# Minibinder substitutions against ribosome-binding factor A

The target is ribosome-binding factor A, or possibly one domain of it, from a bacterium of the Parcubacteria group. Its binding site combines beta strands with neighboring helices and loops.

Target sequence: MSKFRQEKMSGLIRDEVGAILLKELDLSIDAMVTVTRAIVSEDLMHARVYVSVLPDQLGKVALDEITKNIYHFQQLLNKKLRIRPIPKLYFVLDESEAEAAKIEKLVSEVVKE

Starting minibinder, 91 residues in four helices: MKTLKEKLFALEGIRRHFEGLTTTLAGIIKEQQEKGEVDPEVIERLKRRMSRQLAKIPAKLVEIEREDVIEEFEKIFYDEMNKRLKELLAQ

Backbone model:
């Protein structure tokens, strides 16, 4: 029973934080951030939100900027959701992507002219 | 022979980010539609920002930040985003 509530809350957090970041995140660097998944703790008090960053070499910097603004994102989430408790957010990198060399080759094909 | 669009979308990172961002935007649009509070200017601003951010990534990785290259990538992403949004919103 608690696993079902955990999974349902995890999906809700993923979707809502994804929308919050799309609307509110303004990075100082040229990187894209996507929320890929969220895992809510068993007691529903904490949410680990996984983000993918493109290009992957900017992942640490992007994560630091997101984390510096975590209070703002938490307040937006708290205002959006009517349920209680609302998990406290914690962001981590989803380290499944390494595309830099492939992108470099593609761009060189476009620019050659 | 693959087109530039096909080459861009063959890159797993770009494809996954494009799909994730477009799916999130579709959700925002559906919510606005349900509330009768659709704001076309906000939606267009998000489309343009997302398309341009995606376009800058290939250019920045090779340190060739020419505006014509960025604009070509941006048009591809913007056009494909509009197609994908039509599909998602028709469901």
């Amino acid at each position: 029973m608690s696993k079902f509530r955990q999974e349902k809350m995890s999906g809700l957090i993923r979707d809502e934080v994804g929308a919050i970041l799309l609307k509110e995140l303004d990075l100082s660097i040229d990187a894209m951030v996507t929320v890929t998944r969220a895992i809510v703790s068993e007691d529903l008090m904490h949410a680990r939100v996984y983000v993918s960053v493109l290009p992957d070499q900017l992942g640490k910097v992007a994560l630091d900027e997101i984390t510096k603004n975590i209070y703002h994102f938490q307040q937006l989430l708290n205002k959006k959701l009517r349920i209680r408790p609302i998990p406290k957010l914690y962001f981590v990198l989803d380290e499944s992507e390494a595309e830099a060399a492939k992108i470099e080759k593609l761009v060189s094909e476009v620019v050659k002219e | 022979m693959k087109t530039l669009k096909e080459k861009l979308f063959a890159l797993e990172g770009i494809r996954r980010h494009f799909e994730g961002l477009t799916t999130t935007l579709a959700g925002i649009i559906k919510e606005q539609q349900e509330k009768g509070e659709v704001d076309p200017e906000v939606i267009e601003r998000l489309k343009r920002r997302m398309s341009r951010q995606l376009a800058k990534i290939p250019a920045k990785l090779v340190e060739i930040e020419r505006e014509d290259v960025i604009e070509e990538f941006e048009k591809i992403f913007y056009d494909e985003m509009n197609k994908r949004l039509k599909e998602l919103l028709a469901q």

The site includes target M32, T34, S52 and L54 on the strands, A19, L22 and K23 on one helix, and I103, L106 and V107 on the C-terminal helix. Every verdict on binding here comes from a computed assessment of a modelled structure, with nothing measured. Each design is compared with its parent, the best design so far.

## L54F + P58S + E72Y

What happens when helices 3 and 4 take L54F + P58S + E72Y? The combination is predicted to be very harmful. In the parent, binder L54 rests against target M32, P58 meets target I103, and E72 grazes target V110. Phenylalanine may crowd M32, but the design has no reliable pose, and no single substitution can be blamed.

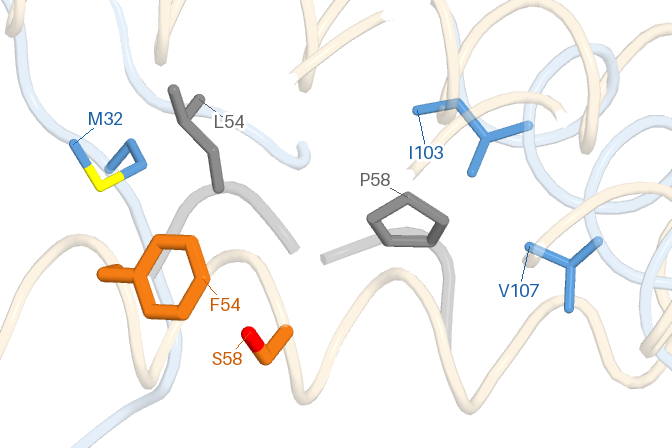
P58S and L54F overlaid on the parent's pose, with old side chains gray, new ones orange, and target M32, I103 and V107 blue. Only one of the repeated predictions is pictured each time, with dashes for its possible hydrogen bonds; the text goes by what most predictions agree on, which may be fewer bonds.

## I57V

How does I57V in helix 3 fare? It is predicted to be very harmful. Binder I57 lies against target L54 and P55, whereas the valine design cannot be placed with confidence. Valine is just one carbon smaller, which suggests that this patch needs isoleucine's full reach.

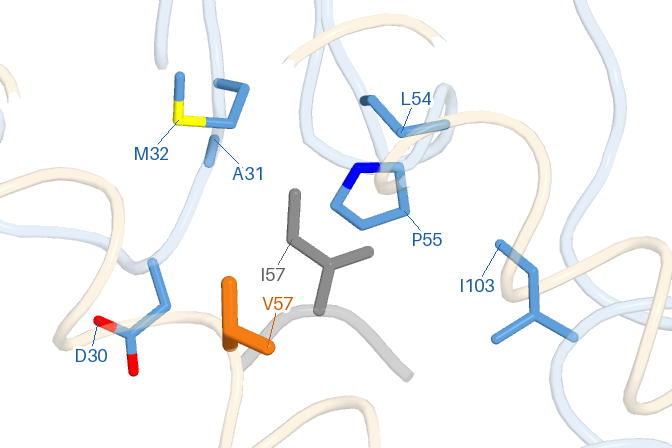
I57V on the parent's pose, near target M32, L54 and P55.

## G13V + I28Q + R49V

What comes of G13V + I28Q + R49V? Together they are predicted to be highly harmful, leaving no trustworthy pose. The parent's G13 skims target L54, I28 contacts target A19 and K23, and R49 hydrogen-bonds to the backbone of target L22. Valine's side chain cannot make that bond, and glutamine may suit the nonpolar contact poorly.

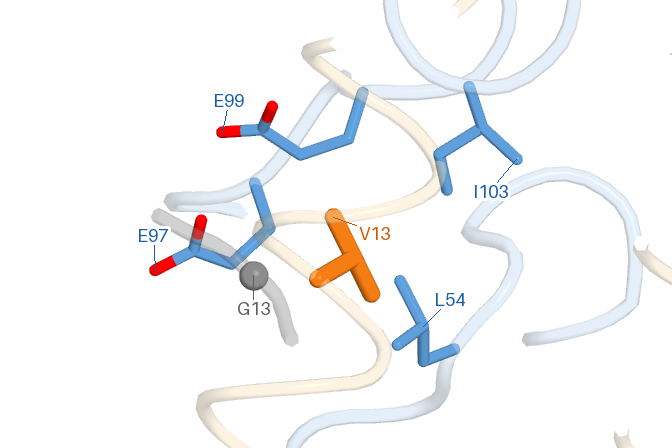
G13V on the parent's pose, near target L54, E97 and E99.

## H17M + R49Y + R66A

Does H17M + R49Y + R66A change the outlook? The set is predicted to be severely harmful. Binder H17, in helix 2, lies across the target's strands and hydrogen-bonds to their T34 and S52, which methionine cannot reproduce. Binder R49 is also replaced, as is R66, which only brushes target V111. Without a dependable new pose, the cause stays uncertain.

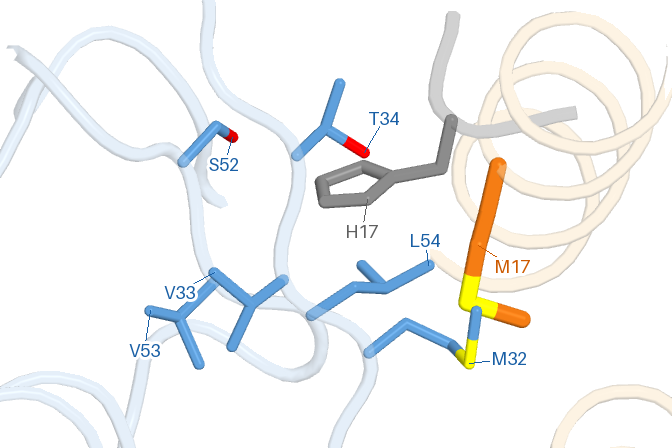
H17M on the parent's pose, facing target M32, T34, S52 and L54.

## E12T + I28Y + K56F

Where does E12T + I28Y + K56F lead? It is predicted to be very harmful, so the starting design remains the parent. Removing binder E12 should ease repulsion from target E97 and E99, but tyrosine may be too bulky beside target A19 and K23. Binder K56 hardly reaches target D30. No convincing pose emerges to separate these effects.

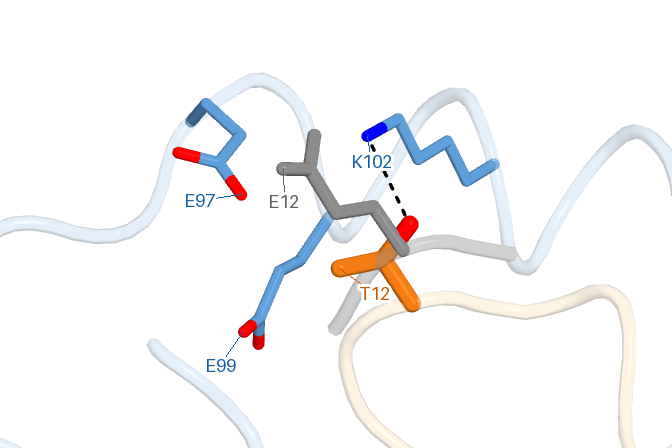
E12T beside target E97, E99 and K102.

## L11K

What does L11K do in the binder's first loop? It is predicted to be helpful, and this design becomes the parent. Leucine contacts target K102 and I103, while lysine finds no steady partner. Elsewhere, binder I14 and T24 gain contact with target L54 and G18 respectively, and binder K7 loses its salt bridge to target E109. These mixed changes do not clearly explain the gain.

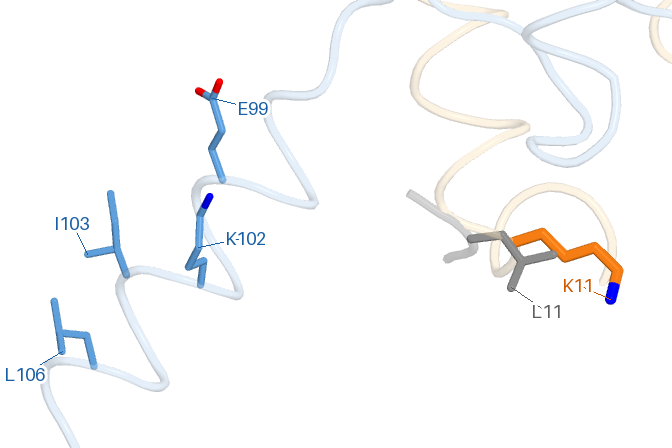
L11K beside target E99, K102, I103 and L106.

## L21V + E31A + R49E

How is L21V + E31A + R49E received? The trio is predicted to be strongly harmful, with no reliable placement. It shortens binder L21, which touches target M32, removes E31's salt bridge to target K80, and replaces R49's hydrogen-bond donor with an acid. These losses may outweigh any relief of the repulsion between binder E31 and target E16.

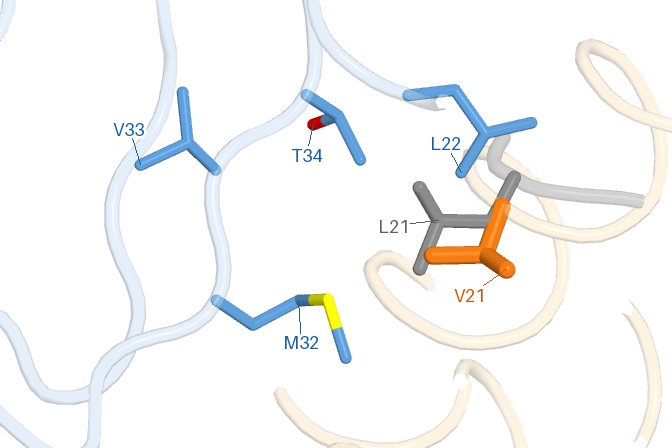
L21V on the parent's pose, near target L22, M32 and T34.

## H17E + L54D + K56Y

What follows from H17E + L54D + K56Y? These substitutions are predicted to be very harmful, and the pose becomes uncertain. Binder H17 and L54 both lean on target M32, where burying acids is probably costly. Tyrosine also cannot keep the salt bridge that this parent's K56 makes with target D30.

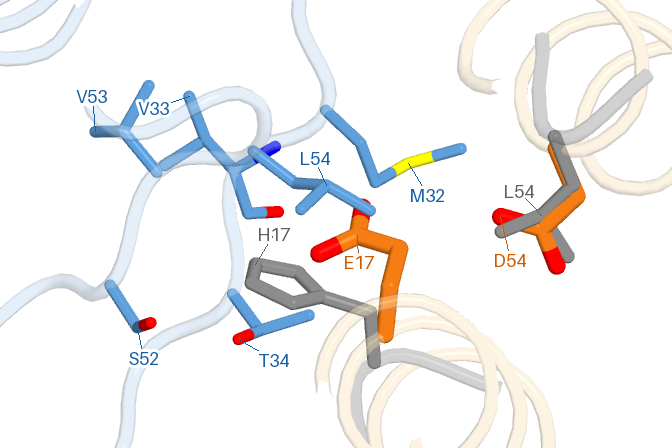
H17E and L54D on the parent's pose, near target M32, T34 and S52.

## K11L + M50H + P58L

How does K11L + M50H + P58L compare with the parent? It is predicted to be helpful, and all three substitutions carry forward. The restored binder L11 touches target L106. Binder H50 keeps methionine's contact with target L22 and adds a hydrogen bond to its backbone, while binder L21 and L46 also settle against that residue. Position 58 has no steady contact before or after. A closer fit around target L22 may contribute, though no substitution is isolated.

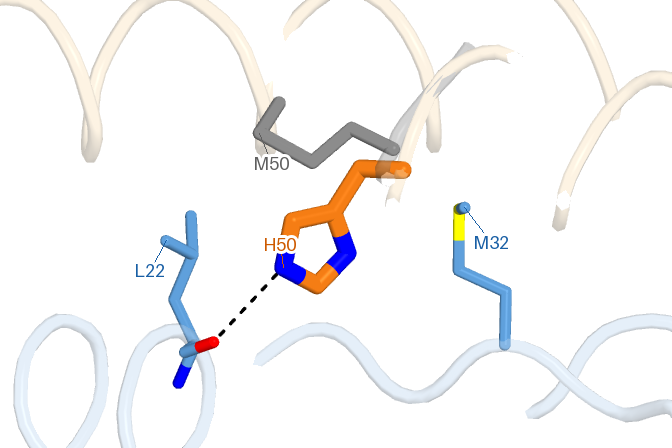
M50H near target L22 and M32, with the old binder laid onto the new pose.

## H17V + H50L + K60N

What is the effect of H17V + H50L + K60N? It is predicted to be harmful. Binder V17 still touches the strands but loses the hydrogen bonds to target T34 and S52. Binder L50 contacts target L22 and M32 without the backbone bond, and N60 trades a salt bridge to target D30 for a hydrogen bond. Nonpolar packing apparently does not replace the lost polar contacts.

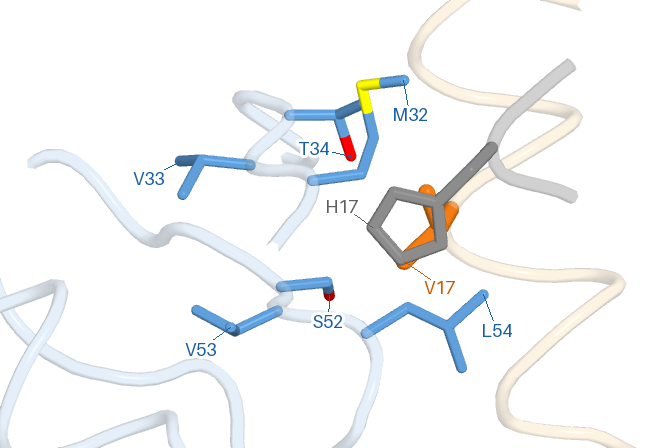
H17V facing target M32, T34, S52 and L54.

## L8I + L21N + H50M

How does L8I + L21N + H50M turn out? The combination is predicted to be helpful and gives the new parent. Where binder L21 touches only target L22, N21 also reaches target M32 and hydrogen-bonds to T34. Binder M50 stays against target L22 without histidine's bond, and position 8 has no steady contact either way. Pairing an amide with threonine is a plausible benefit, but the three substitutions share the result.

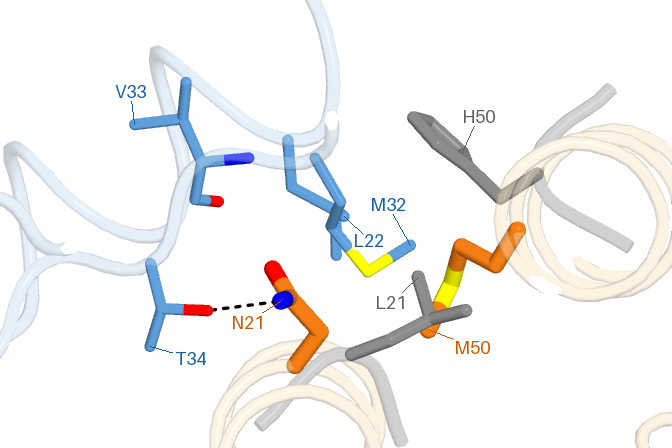
L21N and H50M near target L22, M32 and T34.

## G20Y + L54V + I57T

What about G20Y + L54V + I57T? This set is predicted to be very harmful, and the pose shifts. The parent's I57 spans target D30, A31, M32, L54 and P55, but T57 keeps only M32. Binder V54 still meets M32, and Y20 presses on target T34, which glycine scarcely reaches. Added bulk on helix 2 and lost bulk on helix 3 may together unseat the binder.

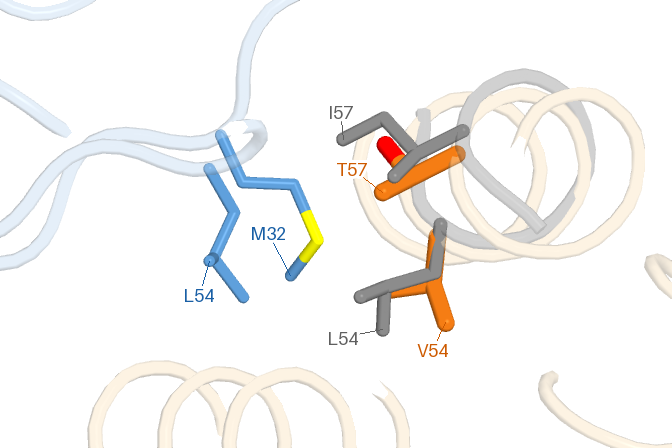
I57T and L54V near target M32 and L54, with the parent laid onto the new pose.

## M50L + Q53L + I57F

How does helix 3 respond to M50L + Q53L + I57F? The change is predicted to be severely harmful, and the binder adopts a different pose. Binder L53 retains contact with target M32, but L50 loses target L22 and F57 has no steady partner. Side-chain shape seems to matter here beyond hydrophobicity alone.

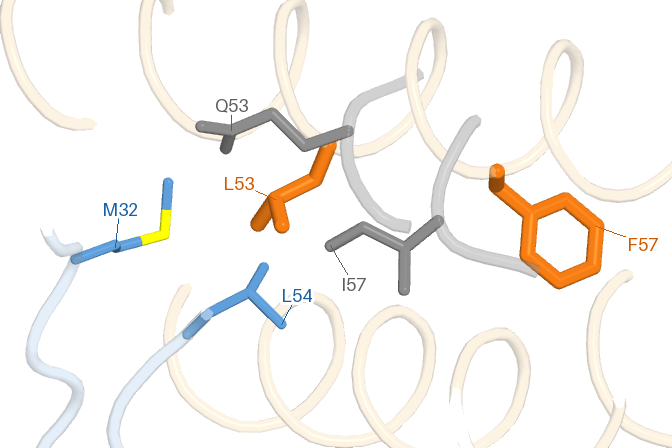
I57F and Q53L near target M32 and L54, with the parent laid onto the new pose.

## I8V + R49K + V62R

What does I8V + R49K + V62R bring? It is predicted to be highly harmful. Binder K49 bonds to the backbone of target K23 and L25 as well as L22, but R62 loses valine's contact with target V107, and binder H17 loses its bond to target T34. Position 8 still lacks a steady partner. A long, charged side chain may be a poor match for V107.

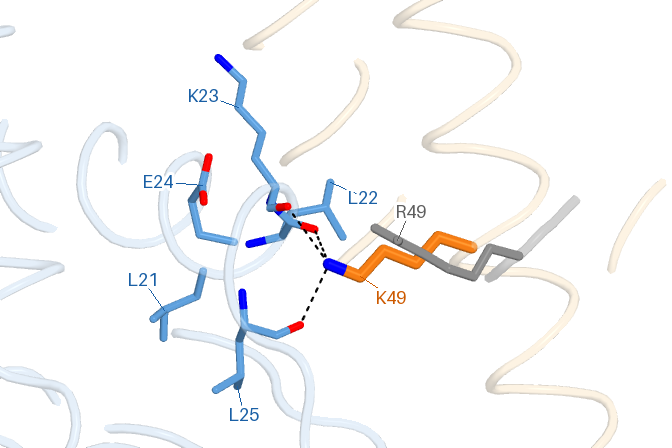
R49K near target L22, K23 and L25, with the parent laid onto the new pose.

## R49K

And R49K alone? It is predicted to be harmless, with no clear gain, so the parent stays. Lysine bonds to the backbone of target L25 instead of L22, apparently serving as a comparable donor. This points to V62R, I8V or the combination as the previous design's problem.

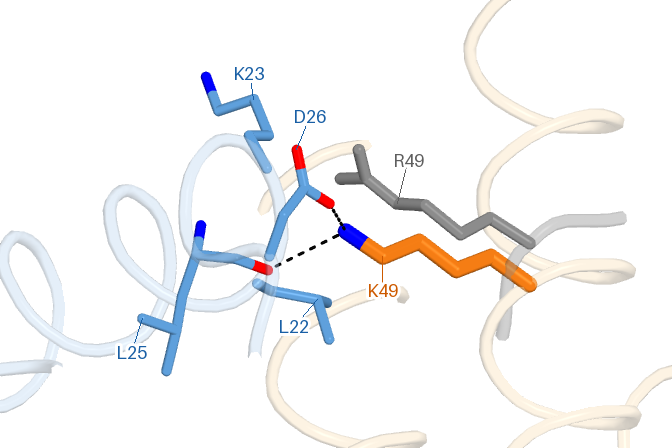
R49K beside target L22, K23, L25 and D26.

## G13V + R49Y + V62W

What results from G13V + R49Y + V62W? Together they are predicted to be very harmful. In a shifted pose, binder V13 meets target E97, Y49 loses the bond to target L22 and merely grazes A31, and W62 leaves target V107. The bulkier side chains may not fit the parent's arrangement.

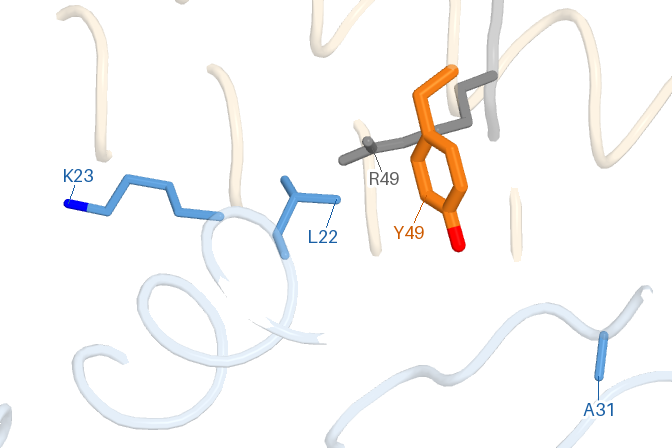
R49Y beside target L22, K23 and A31.

## L11R

Does L11R make a difference? It is predicted to be harmless, about level with the parent, and is not kept. Binder L11 touches target I103 and L106, whereas arginine makes no lasting contact. That packing from the loop appears dispensable.

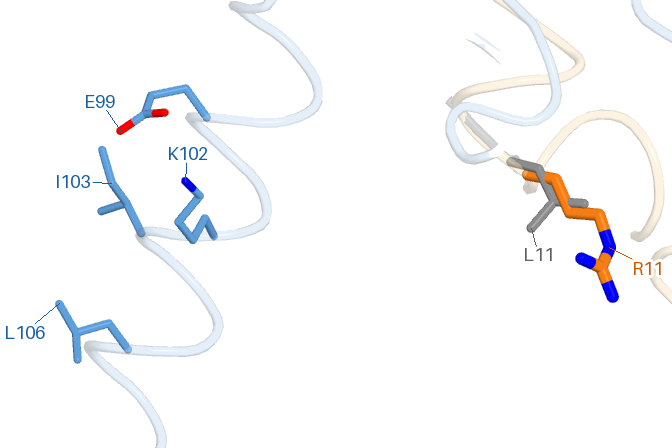
L11R beside target E99, K102, I103 and L106.

## L4F + K7Q + I57R

How does L4F + K7Q + I57R perform? The set is predicted to be harmful. Binder F4 makes fuller contact with target V110, but Q7 draws back from target E109. Binder R57 keeps target L54 and P55 while losing D30, A31 and M32. That reduced coverage may account for part of the decline.

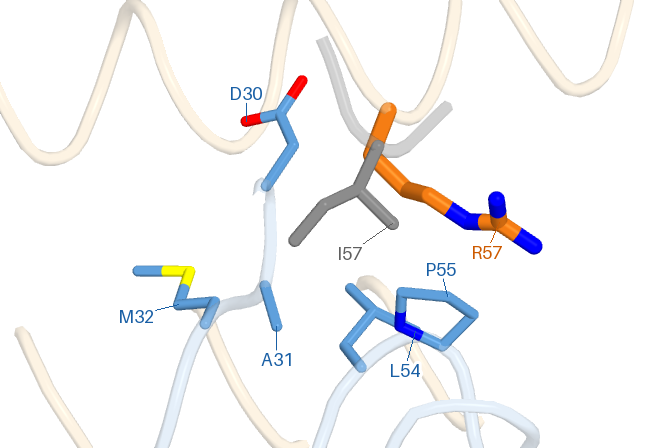
I57R near target D30, A31, M32, L54 and P55.

## T24V

What does T24V do in helix 2? It is predicted to be harmless but no improvement, leaving the parent in place. Binder T24 rests on target G18, A19 and L22, and valine keeps the latter two. Their similar shapes suggest that fit matters more here than the hydroxyl.

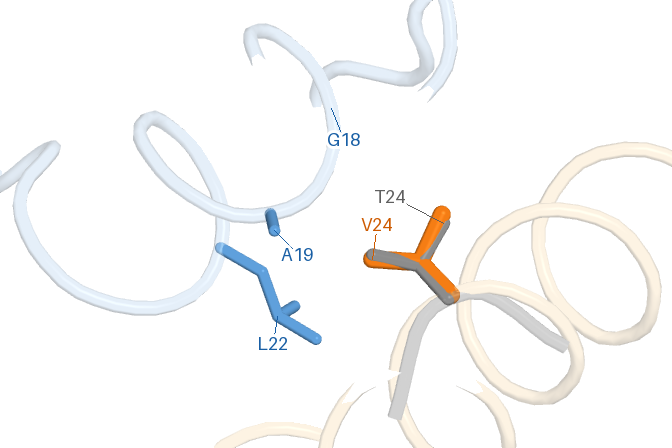
T24V beside target G18, A19 and L22.

## The best design and what the target wants

The best design comes from L8I + L21N + H50M. Because positions 11 and 50 return to their original residues, it differs from the start by L8I + L21N + P58L. It is predicted to bind far better than the start, with a confidently modelled interface.

Final sequence: MKTLKEKIFALEGIRRHFEGNTTTLAGIIKEQQEKGEVDPEVIERLKRRMSRQLAKILAKLVEIEREDVIEEFEKIFYDEMNKRLKELLAQ

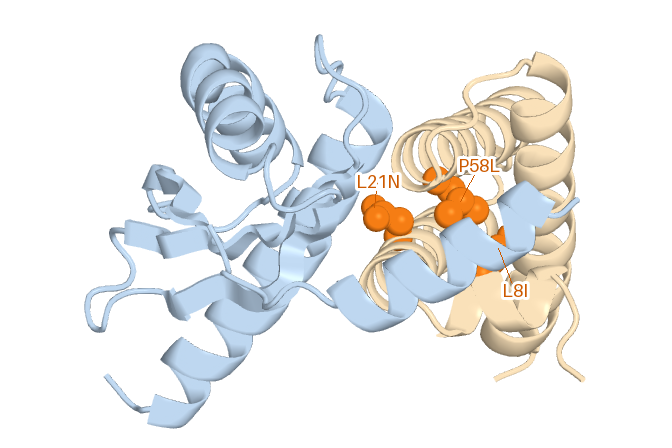
The final complex, with the target pale blue, the binder pale orange, and side chains that differ from the start as orange spheres.

The predictions favor an interface carried by binder helices 2 and 3. Against the strands, they favor side chains that both pack and hydrogen-bond: H17 to target T34 and S52, and N21 to target T34. Isoleucine at binder position 57, covering target M32, L54 and P55, has the most direct support, since valine alone is predicted to be very harmful.

Around this center, the favored design places L54 on target M32, I28 on target A19 and K23, M50 on target L22, and V62 on target V107, although the evidence for these comes from combined substitutions. Binder position 49 accepts arginine or lysine as a donor to the target's backbone, position 24 accepts threonine or valine, and position 11 tolerates leucine or a positive charge.

The predictions disfavor every tested replacement of binder I57 and every combination that replaces H17 or L54. They also weigh against combinations that enlarge binder G13, G20 or V62, or remove the positive charge at position 49.